# Side-chain substitutions in a minibinder against a bacterial XRE family regulator

A binder for this site on a bacterial XRE family transcriptional regulator had to cover a largely helical surface where nonpolar side chains lie beside polar and charged ones. Burying the former is generally favorable, whereas burying the latter is costly unless they find partners.

Target sequence: MLHKALRHLRRYHRMTQEELASRLEISNNYLSEIESGKKAHAITVDLLNRYASVFGVPVSSLMLFSEELESDKRSEKIRVAMASNVLKVLDWVAADDERRA

Starting 82-residue minibinder: HLSEAEQKRRDRVFNRALRAAARGDHVKFFRIANAVEDEAEQRRIYREWMRQLEGESRPGALRLLFSAMDEHYRALLEEAAQ

A model of the two together, with the target as the first chain:
């Protein structure tokens, strides 16, 4: 879920992977692997903080999409549903922007 | 193919949702918007809401989006605890 959120947030900010990789001070290939899900478990807190700074949001907002922790199953389902709703909205806005461009 | 009556009903729902958002009643906004079954109509509601949030800037709109989502999430948790 986190890798999809990071990709959608990049698209929302109208950034290429190359632009974002430069801002984050990581390789283009590493960023591509993050957004595909191949490196989702390897995202450090430091890198996540840099993402948050670039996107202009609190890191706690990105944690909404983090790997599910073992907790109360009802609150976990609600969190996942809300995170999915946010992704859908961001994807709709990004898709509209790209279609118009 | 939409009838005139169905189009008017969709417009009433759309306006009700966006008025709730304009008042800061995000819980009501999400309940109305998420109850819409037609995906294209739901998309129309959310796209207009995001356009209004983006009035100043995209980073500002994101903070407002996440704040509104957190408010709704907390309301759902409170309902589930009862």
């Amino acid at each position: 879920m986190l890798h999809k959120a990071l990709r959608h947030l990049r698209r929302y900010h109208r950034m290429t992977q190359e632009e974002l990789a430069s801002r984050l001070e990581i390789s283009n290939n590493y960023l591509s692997e993050i957004e595909s899900g191949k490196k989702a478990h390897a995202i450090t807190v430091d890198l996540l903080n840099r993402y948050a700074s670039v996107f202009g949001v609190p890191v706690s907002s990105l944690m909404l999409f983090s790997e599910e922790l073992e907790s109360d199953k009802r609150s976990e389902k609600i969190r996942v549903a809300m995170a999915s709703n946010v992704l859908k909205v961001l994807d709709w806005v990004a898709a509209d922007d790209e279609r118009r461009a | 193919h939409l009838s005139e009556a169905e189009q008017k009903r969709r417009d009433r729902v759309f306006n009700r949702a966006l008025r709730a958002a304009a008042r800061g009643d995000h819980v009501k906004f999400f309940r109305i918007a998420n109850a819409v079954e037609d995906e294209a109509e739901q998309r129309r509601i959310y796209r207009e809401w995001m356009r209004q949030l983006e009035g100043e800037s995209r980073p500002g709109a994101l903070r407002l989006l996440f704040s509104a989502m957190d408010e709704h999430y907390r309301a759902l948790l409170e309902e589930a605890a009862q």

All structures and effects on binding were computed, not measured. Each step modified the best design so far, called the reference. Residues belong to the binder unless assigned to the target.

## R to Y at position 43, R to K at 47, L to Q at 62

R43 and R47, on helix 3, formed salt bridges with target D96, and R43 also contacted target W92. L62, on helix 4, lay against target L9, Y12 and V57. The resulting design was a looser predicted binder than the reference. Its placement was uncertain, but a lost charge pair and a polar amide among nonpolar neighbors were plausible causes.

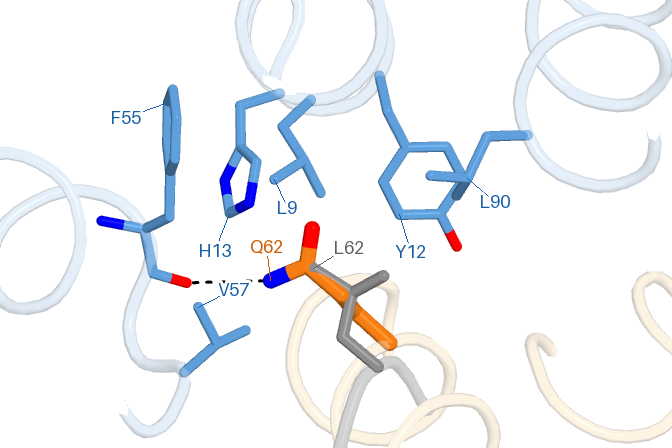
L to Q at position 62, with the old side chain gray, the new one orange, and target residues including L9, Y12 and V57 blue. In every panel, a dashed line is a polar contact in that particular model; the text follows the consensus of the predictions, so the two can differ.

## F to S at position 30, L to Y at 65

F30, on helix 2, grazed target N85, while L65, on helix 4, rested on target L90. With these substitutions, binding was expected to weaken. No reliable complex emerged; tyrosine may have been too bulky for the leucine's space.

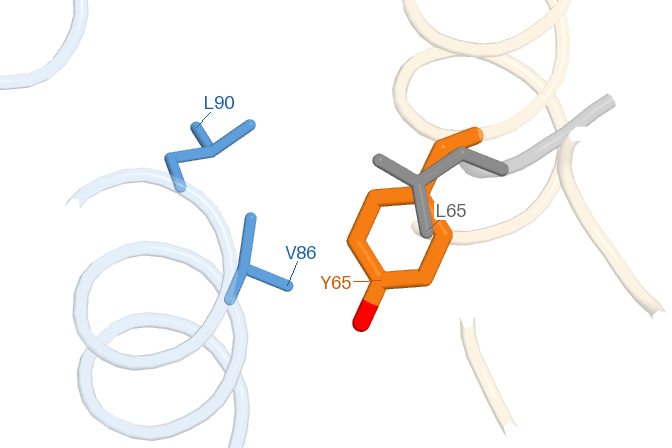
L to Y at position 65, beside target V86 and L90.

## R to F at position 47, F to H at 66, M to L at 69

R47 paired with target D96. On helix 4, F66 contacted target V57, S61, F65 and V86, and M69 met target M82, N85 and V86. The variant was predicted to be far less able to bind. Its contacts were unresolved, but removing a salt bridge and making a buried ring polar could both have contributed.

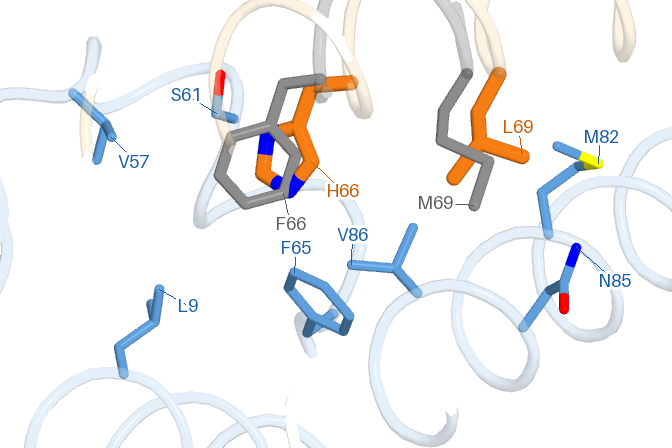
F to H at position 66 and M to L at 69, overlaid on the earlier pose near target F65, M82 and V86.

## H to Y at position 26, H to G at 72

H26, on helix 2, had no stable target contact, and H72, on helix 4, leaned on target M82. The predicted effect was a large improvement, and this design became the reference.

Y26 made no stable contact either, and G72 only brushed target M82. F30 now packed against target M82 and N85, and Y46 against target K88. R43 lost its hydrogen bond to the target W92 backbone, and M69 its contact with target N85. Removing the ring at 72 may have let helix 2 settle closer, although neither substitution was tested alone.

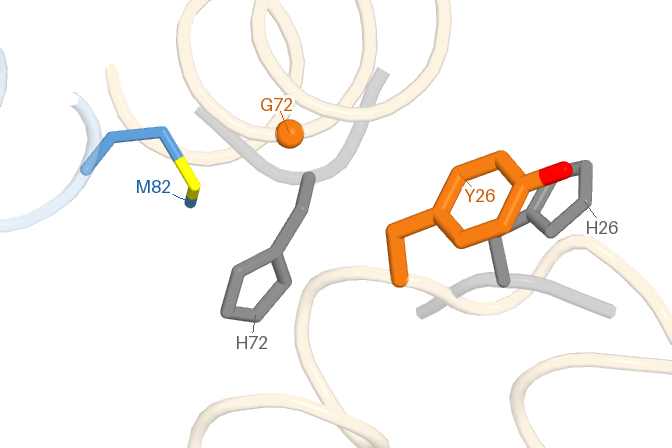
H to G at position 72 and H to Y at 26, with target M82.

## Y to F at position 46, F to Y at 66, M to L at 69

Y46, on helix 3, touched target K88, V89 and W92, while F66 and M69 shared the patch around target F65 and V86. The result was a much looser predicted binder than the reference. It could not be placed reliably; burying a hydroxyl at 66 was one possible cost.

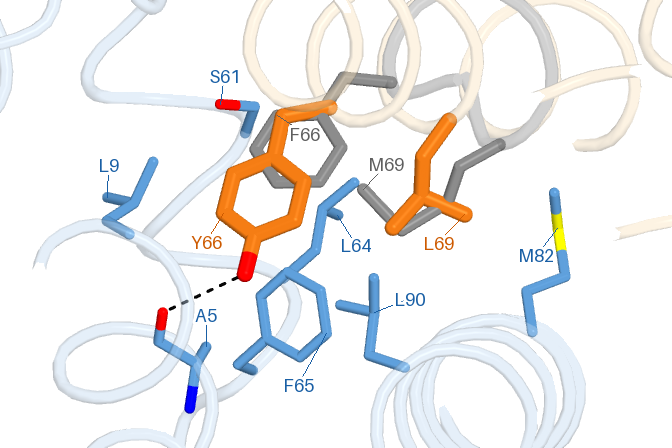
F to Y at position 66 and M to L at 69, near target L9, F65 and M82.

## A to V at position 33, A to G at 61, A to I at 80

A33, on helix 2, made no lasting contact. On helix 4, A61 skimmed target Y12, and A80 met target R74 through packing and a backbone hydrogen bond. With these substitutions, binding was expected to strengthen, and all three entered the reference.

I80 packed against target R74 and I78, while V33 and G61 had no steady partners. The backbone bond disappeared, as did a hydrogen bond from Q42 to target K88. Isoleucine's larger nonpolar surface may have helped, but its contribution was not isolated.

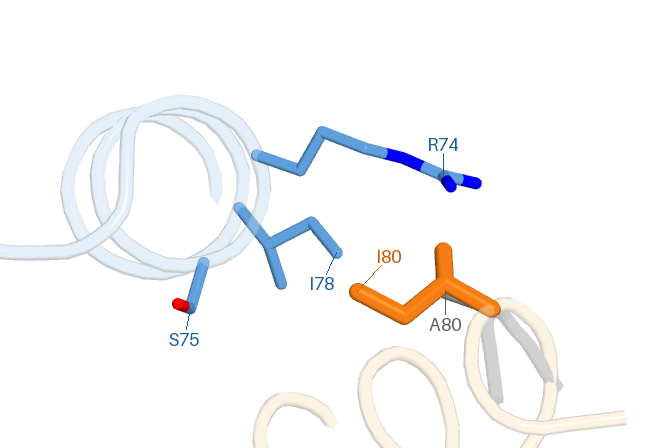
A to I at position 80, beside target R74, S75 and I78.

## E to D at position 54, F to W at 66

E54, on helix 3, hydrogen-bonded to target Y12, and F66 sat among target L9, V57, F65 and L90. The variant was modelled as far less able to bind. No dependable pose was found; aspartate may have fallen short of its partner, or tryptophan overfilled the pocket.

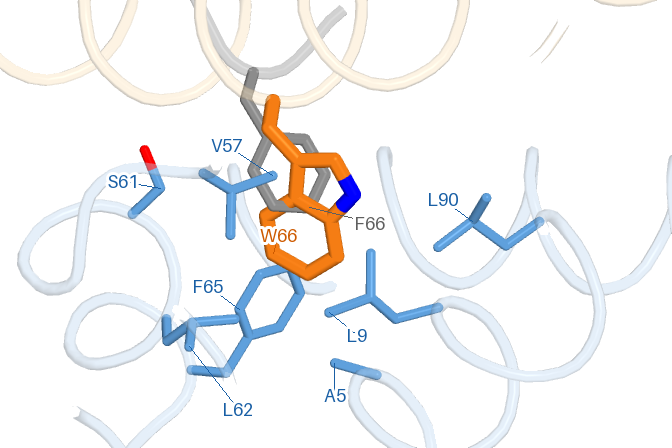
F to W at position 66, among target L9, V57, F65 and L90.

## F to E at position 30, R to A at 43

F30 covered target M82 and N85, and R43 engaged target W92 and D96. The computed effect was a large reduction in binding. The new geometry was uncertain, but both substitutions probably sacrificed packing, and alanine could form no salt bridge.

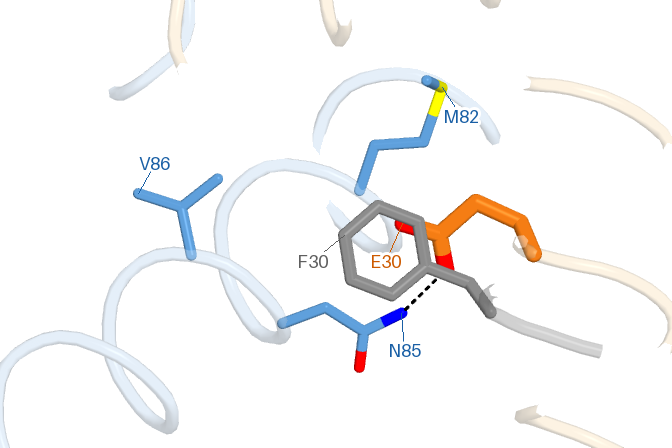
F to E at position 30, near target M82, N85 and V86.

## F to K at position 30, I to D at 80

F30 lay on target M82 and N85, and I80 on target R74 and I78. This pair gave a much looser predicted binder. It had no well-defined pose, possibly because charges now faced nonpolar target side chains at both sites.

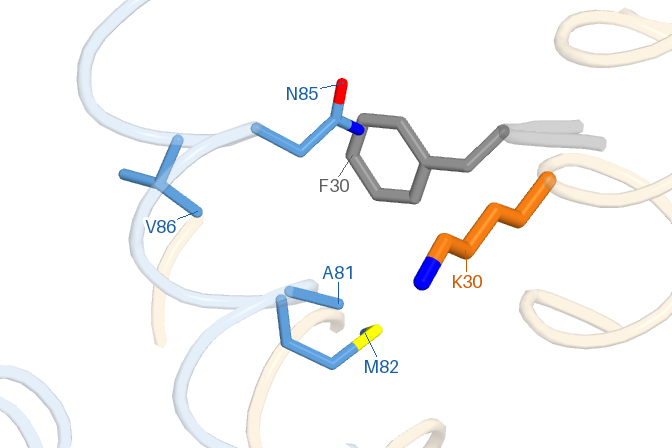
F to K at position 30, near target A81, M82 and N85.

## Q to M at position 42, M to W at 50, R to I at 58

On helix 3, Q42 touched target W92, and M50 touched target Y12, V89 and V93. R58, on helix 4, hydrogen-bonded to target Y12 and paired with target D97. With these substitutions, binding was expected to weaken sharply. The interface was unresolved; crowding at 50 and lost polar bonds at 58 were candidate explanations.

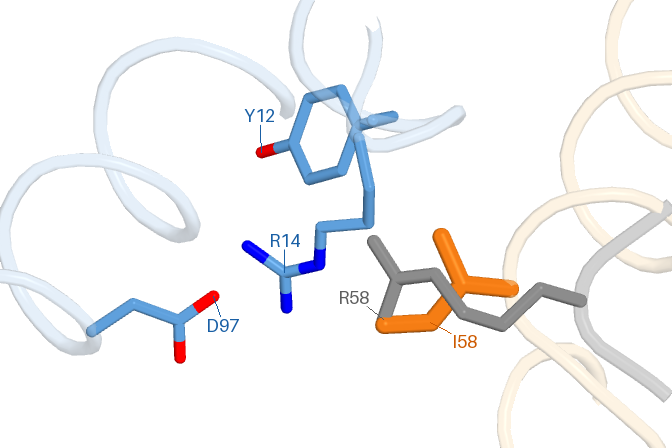
R to I at position 58, with target Y12, R14 and D97.

## F to L at position 30, E to A at 54

F30 contacted target M82 and N85, and E54 bonded to target Y12. The variant was predicted to be much less able to bind. Its orientation was unclear, but leucine offered less surface and alanine no side-chain hydrogen bond, either of which could have mattered.

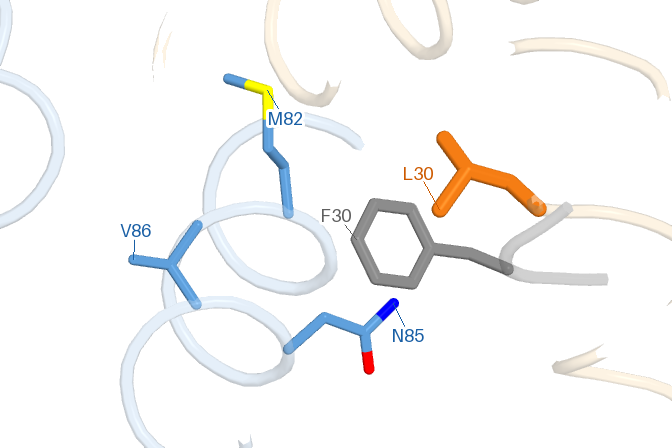
L in place of F at position 30, beside target M82, N85 and V86.

## F to W at position 30, M to Y at 50, D to Y at 70

F30 met target M82 and N85, M50 met target Y12, V89 and V93, and D70, on helix 4, hydrogen-bonded to target S61. The modelled effect was a large reduction in binding.

W30 and Y50 kept those partners, and Y50 added a hydrogen bond to target Y12. Y70 traded its bond for packing against target S60 and L64. Elsewhere, Y46 left target K88, L62 left target V57, and R58 approached the like-charged target R100. The larger rings may have disturbed the overall fit despite their added contacts.

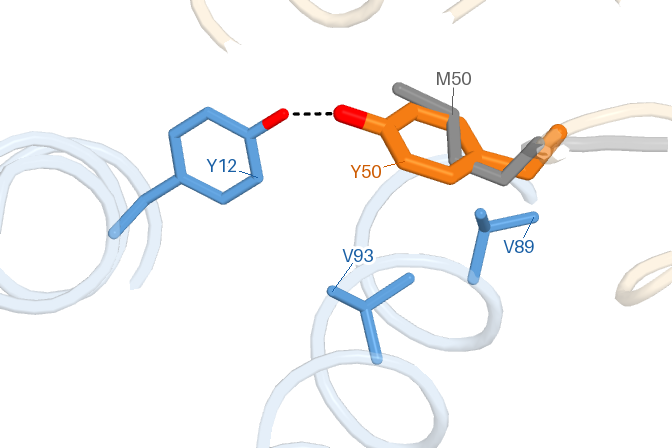
M to Y at position 50, with target Y12, V89 and V93.

## Y to F at position 46, M to L at 69

Y46 lay against target K88, V89 and W92, and M69 reached target S61, L64, F65, M82, A83 and V86. The resulting design was a looser predicted binder than the reference.

F46 kept its partners and added target N85, whereas L69 lost target S61 and A83. Q42 and L76 gained contacts, but D70 lost its bond to target S61, and F66 its contact with target L62. Branched leucine may have lacked methionine's reach, though the missing hydroxyl at 46 could also have counted.

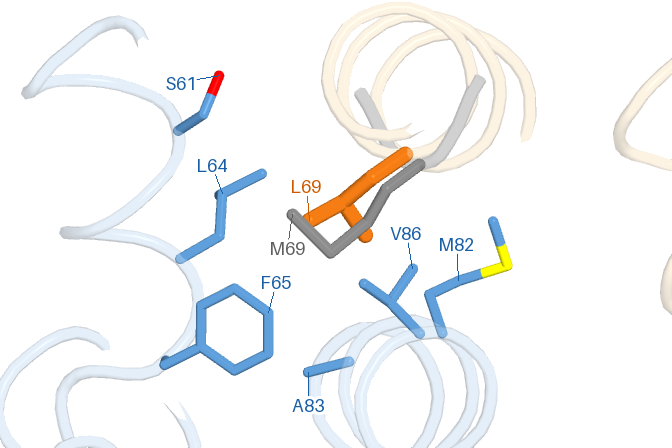
M to L at position 69, among target S61, F65, M82 and A83.

## R to E at position 43, L to F at 62

R43 engaged target W92 and D96, and L62 fitted against target L9, Y12 and V57. With both replaced, binding was expected to weaken greatly. No trustworthy pose resulted; repulsion from target D96 and crowding at 62 were both plausible.

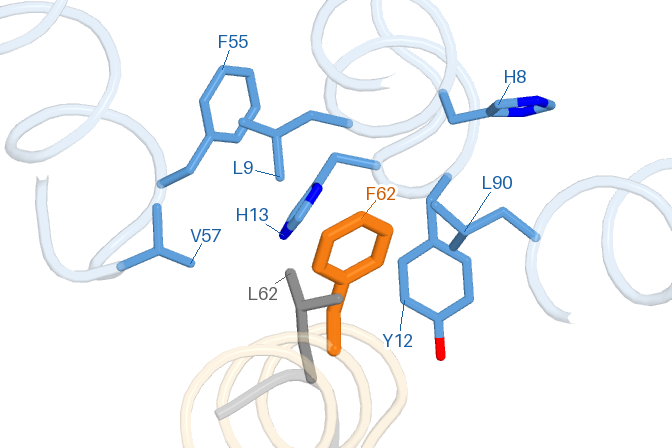
L to F at position 62, near target L9, Y12 and V57.

## F to L at position 30, D to E at 70

F30 rested on target M82 and N85, and D70 bonded to target S61. The variant was computed to be far less able to bind. Its contacts were uncertain, but since both substitutions preserved chemical class, shape or length probably mattered.

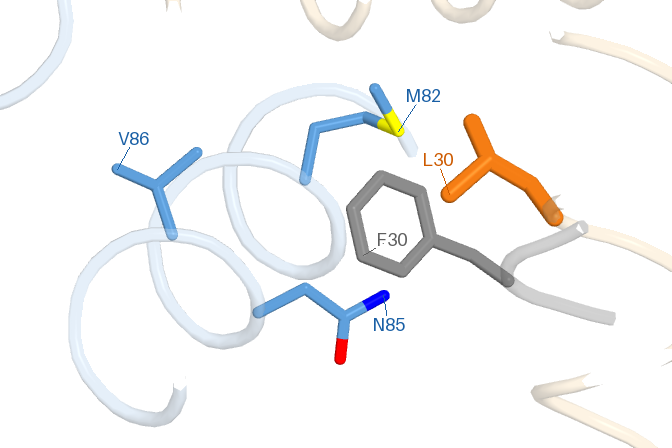
F to L at position 30, with target M82, N85 and V86.

## Y to E at position 46, R to K at 58, Y to H at 73

Y46 contacted target K88, V89 and W92, R58 held target Y12 and D97, and Y73, on helix 4, covered target L64, I78 and R79. The predicted effect was a large reduction in binding. Without a reliable complex, lost aromatic packing and lysine's more limited hydrogen bonding remained conjectures.

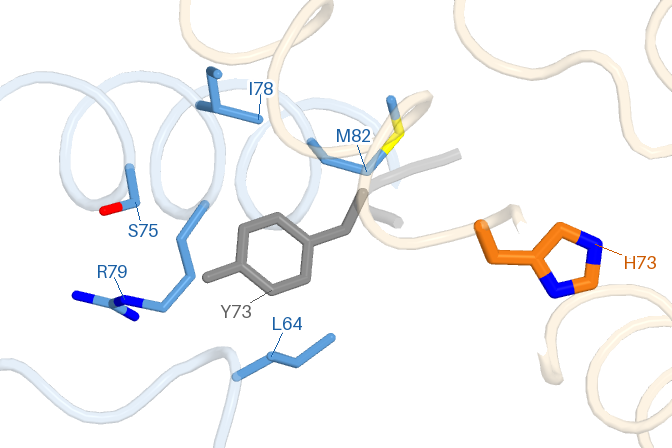
Y to H at position 73, overlaid on the earlier pose near target L64, I78 and R79.

## M to I at position 50, L to K at 62, F to L at 66

M50, L62 and F66 together covered a largely nonpolar surface including target L9, Y12, V57 and V89. The result was a far looser predicted binder. Its position was poorly defined; a buried charge at 62 or an underfilled pocket at 66 could have been responsible.

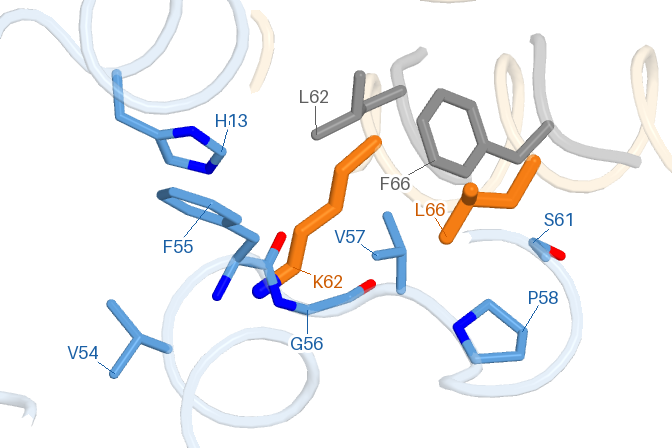
F to L at position 66 and L to K at 62, overlaid on the earlier pose near target F55, V57 and S61.

## R to K at position 43, E to R at 54

R43 contacted target W92 and D96, and E54 bonded to target Y12. With these substitutions, binding was expected to weaken markedly. K43 retained the packing but not the salt bridge, R54 only grazed target Y12, V93 and D97, and F66 lost target L62. Positive charge alone apparently did not reproduce arginine's pairing at 43, although the bond lost at 54 may have mattered as much.

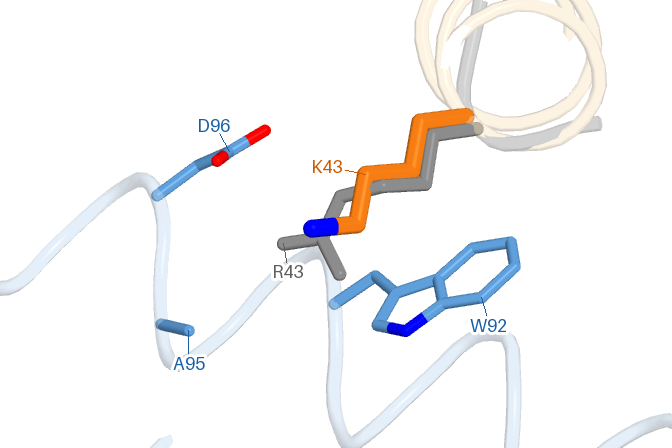
R to K at position 43, beside target W92, A95 and D96.

## R to V at position 58, M to R at 69

R58 bonded to target Y12 and D97, and M69 nestled among target L64, F65, M82 and V86. The variant was predicted to be far less able to bind. No convincing arrangement emerged; valine presumably forfeited the salt bridge, while arginine brought charge into a nonpolar pocket.

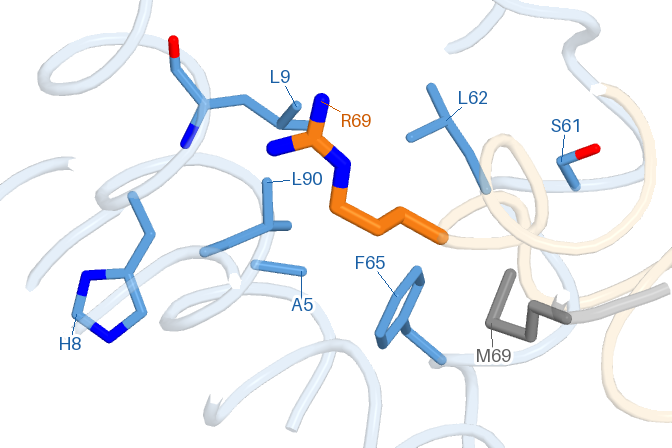
M to R at position 69, overlaid on the earlier pose near target L9, S61 and F65.

## The best design and what the predictions favored

The best design came from the sixth step and was predicted to bind far better than the start. It carried H to Y at position 26, A to V at 33, A to G at 61, H to G at 72 and A to I at 80.

Final sequence: HLSEAEQKRRDRVFNRALRAAARGDYVKFFRIVNAVEDEAEQRRIYREWMRQLEGESRPGGLRLLFSAMDEGYRALLEEIAQ

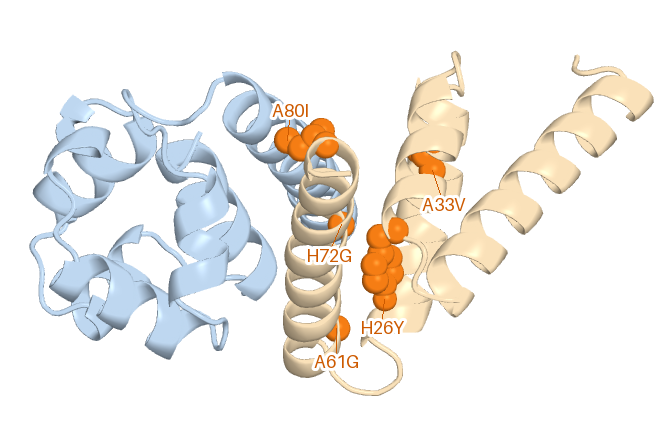
The final complex, with the target pale blue, the binder pale orange and the substituted side chains as orange spheres.

In this confidently modelled interface, the predictions favored a closely fitted nonpolar face on helix 4: leucines at 62 and 65, phenylalanine at 66 and flexible methionine at 69, extended by Y73, L76, L77 and I80. F30, Y46 and M50 added packing along the target helix from M82 to V93. Around that core, they favored arginines at 43, 47 and 58 facing target D96 and D97, and hydrogen bonds from N34, E54 and D70 to target N85, Y12 and S61, respectively.

Because substitutions came in groups, individual preferences remained inferences. Predicted gains accompanied glycine at 72 and a larger nonpolar residue at 80, with the core residues retained. The predictions favored avoiding added charge or polarity in the core, resized side chains at 30, 50, 62, 66 and 69, and even conservative replacements of the polar residues around them.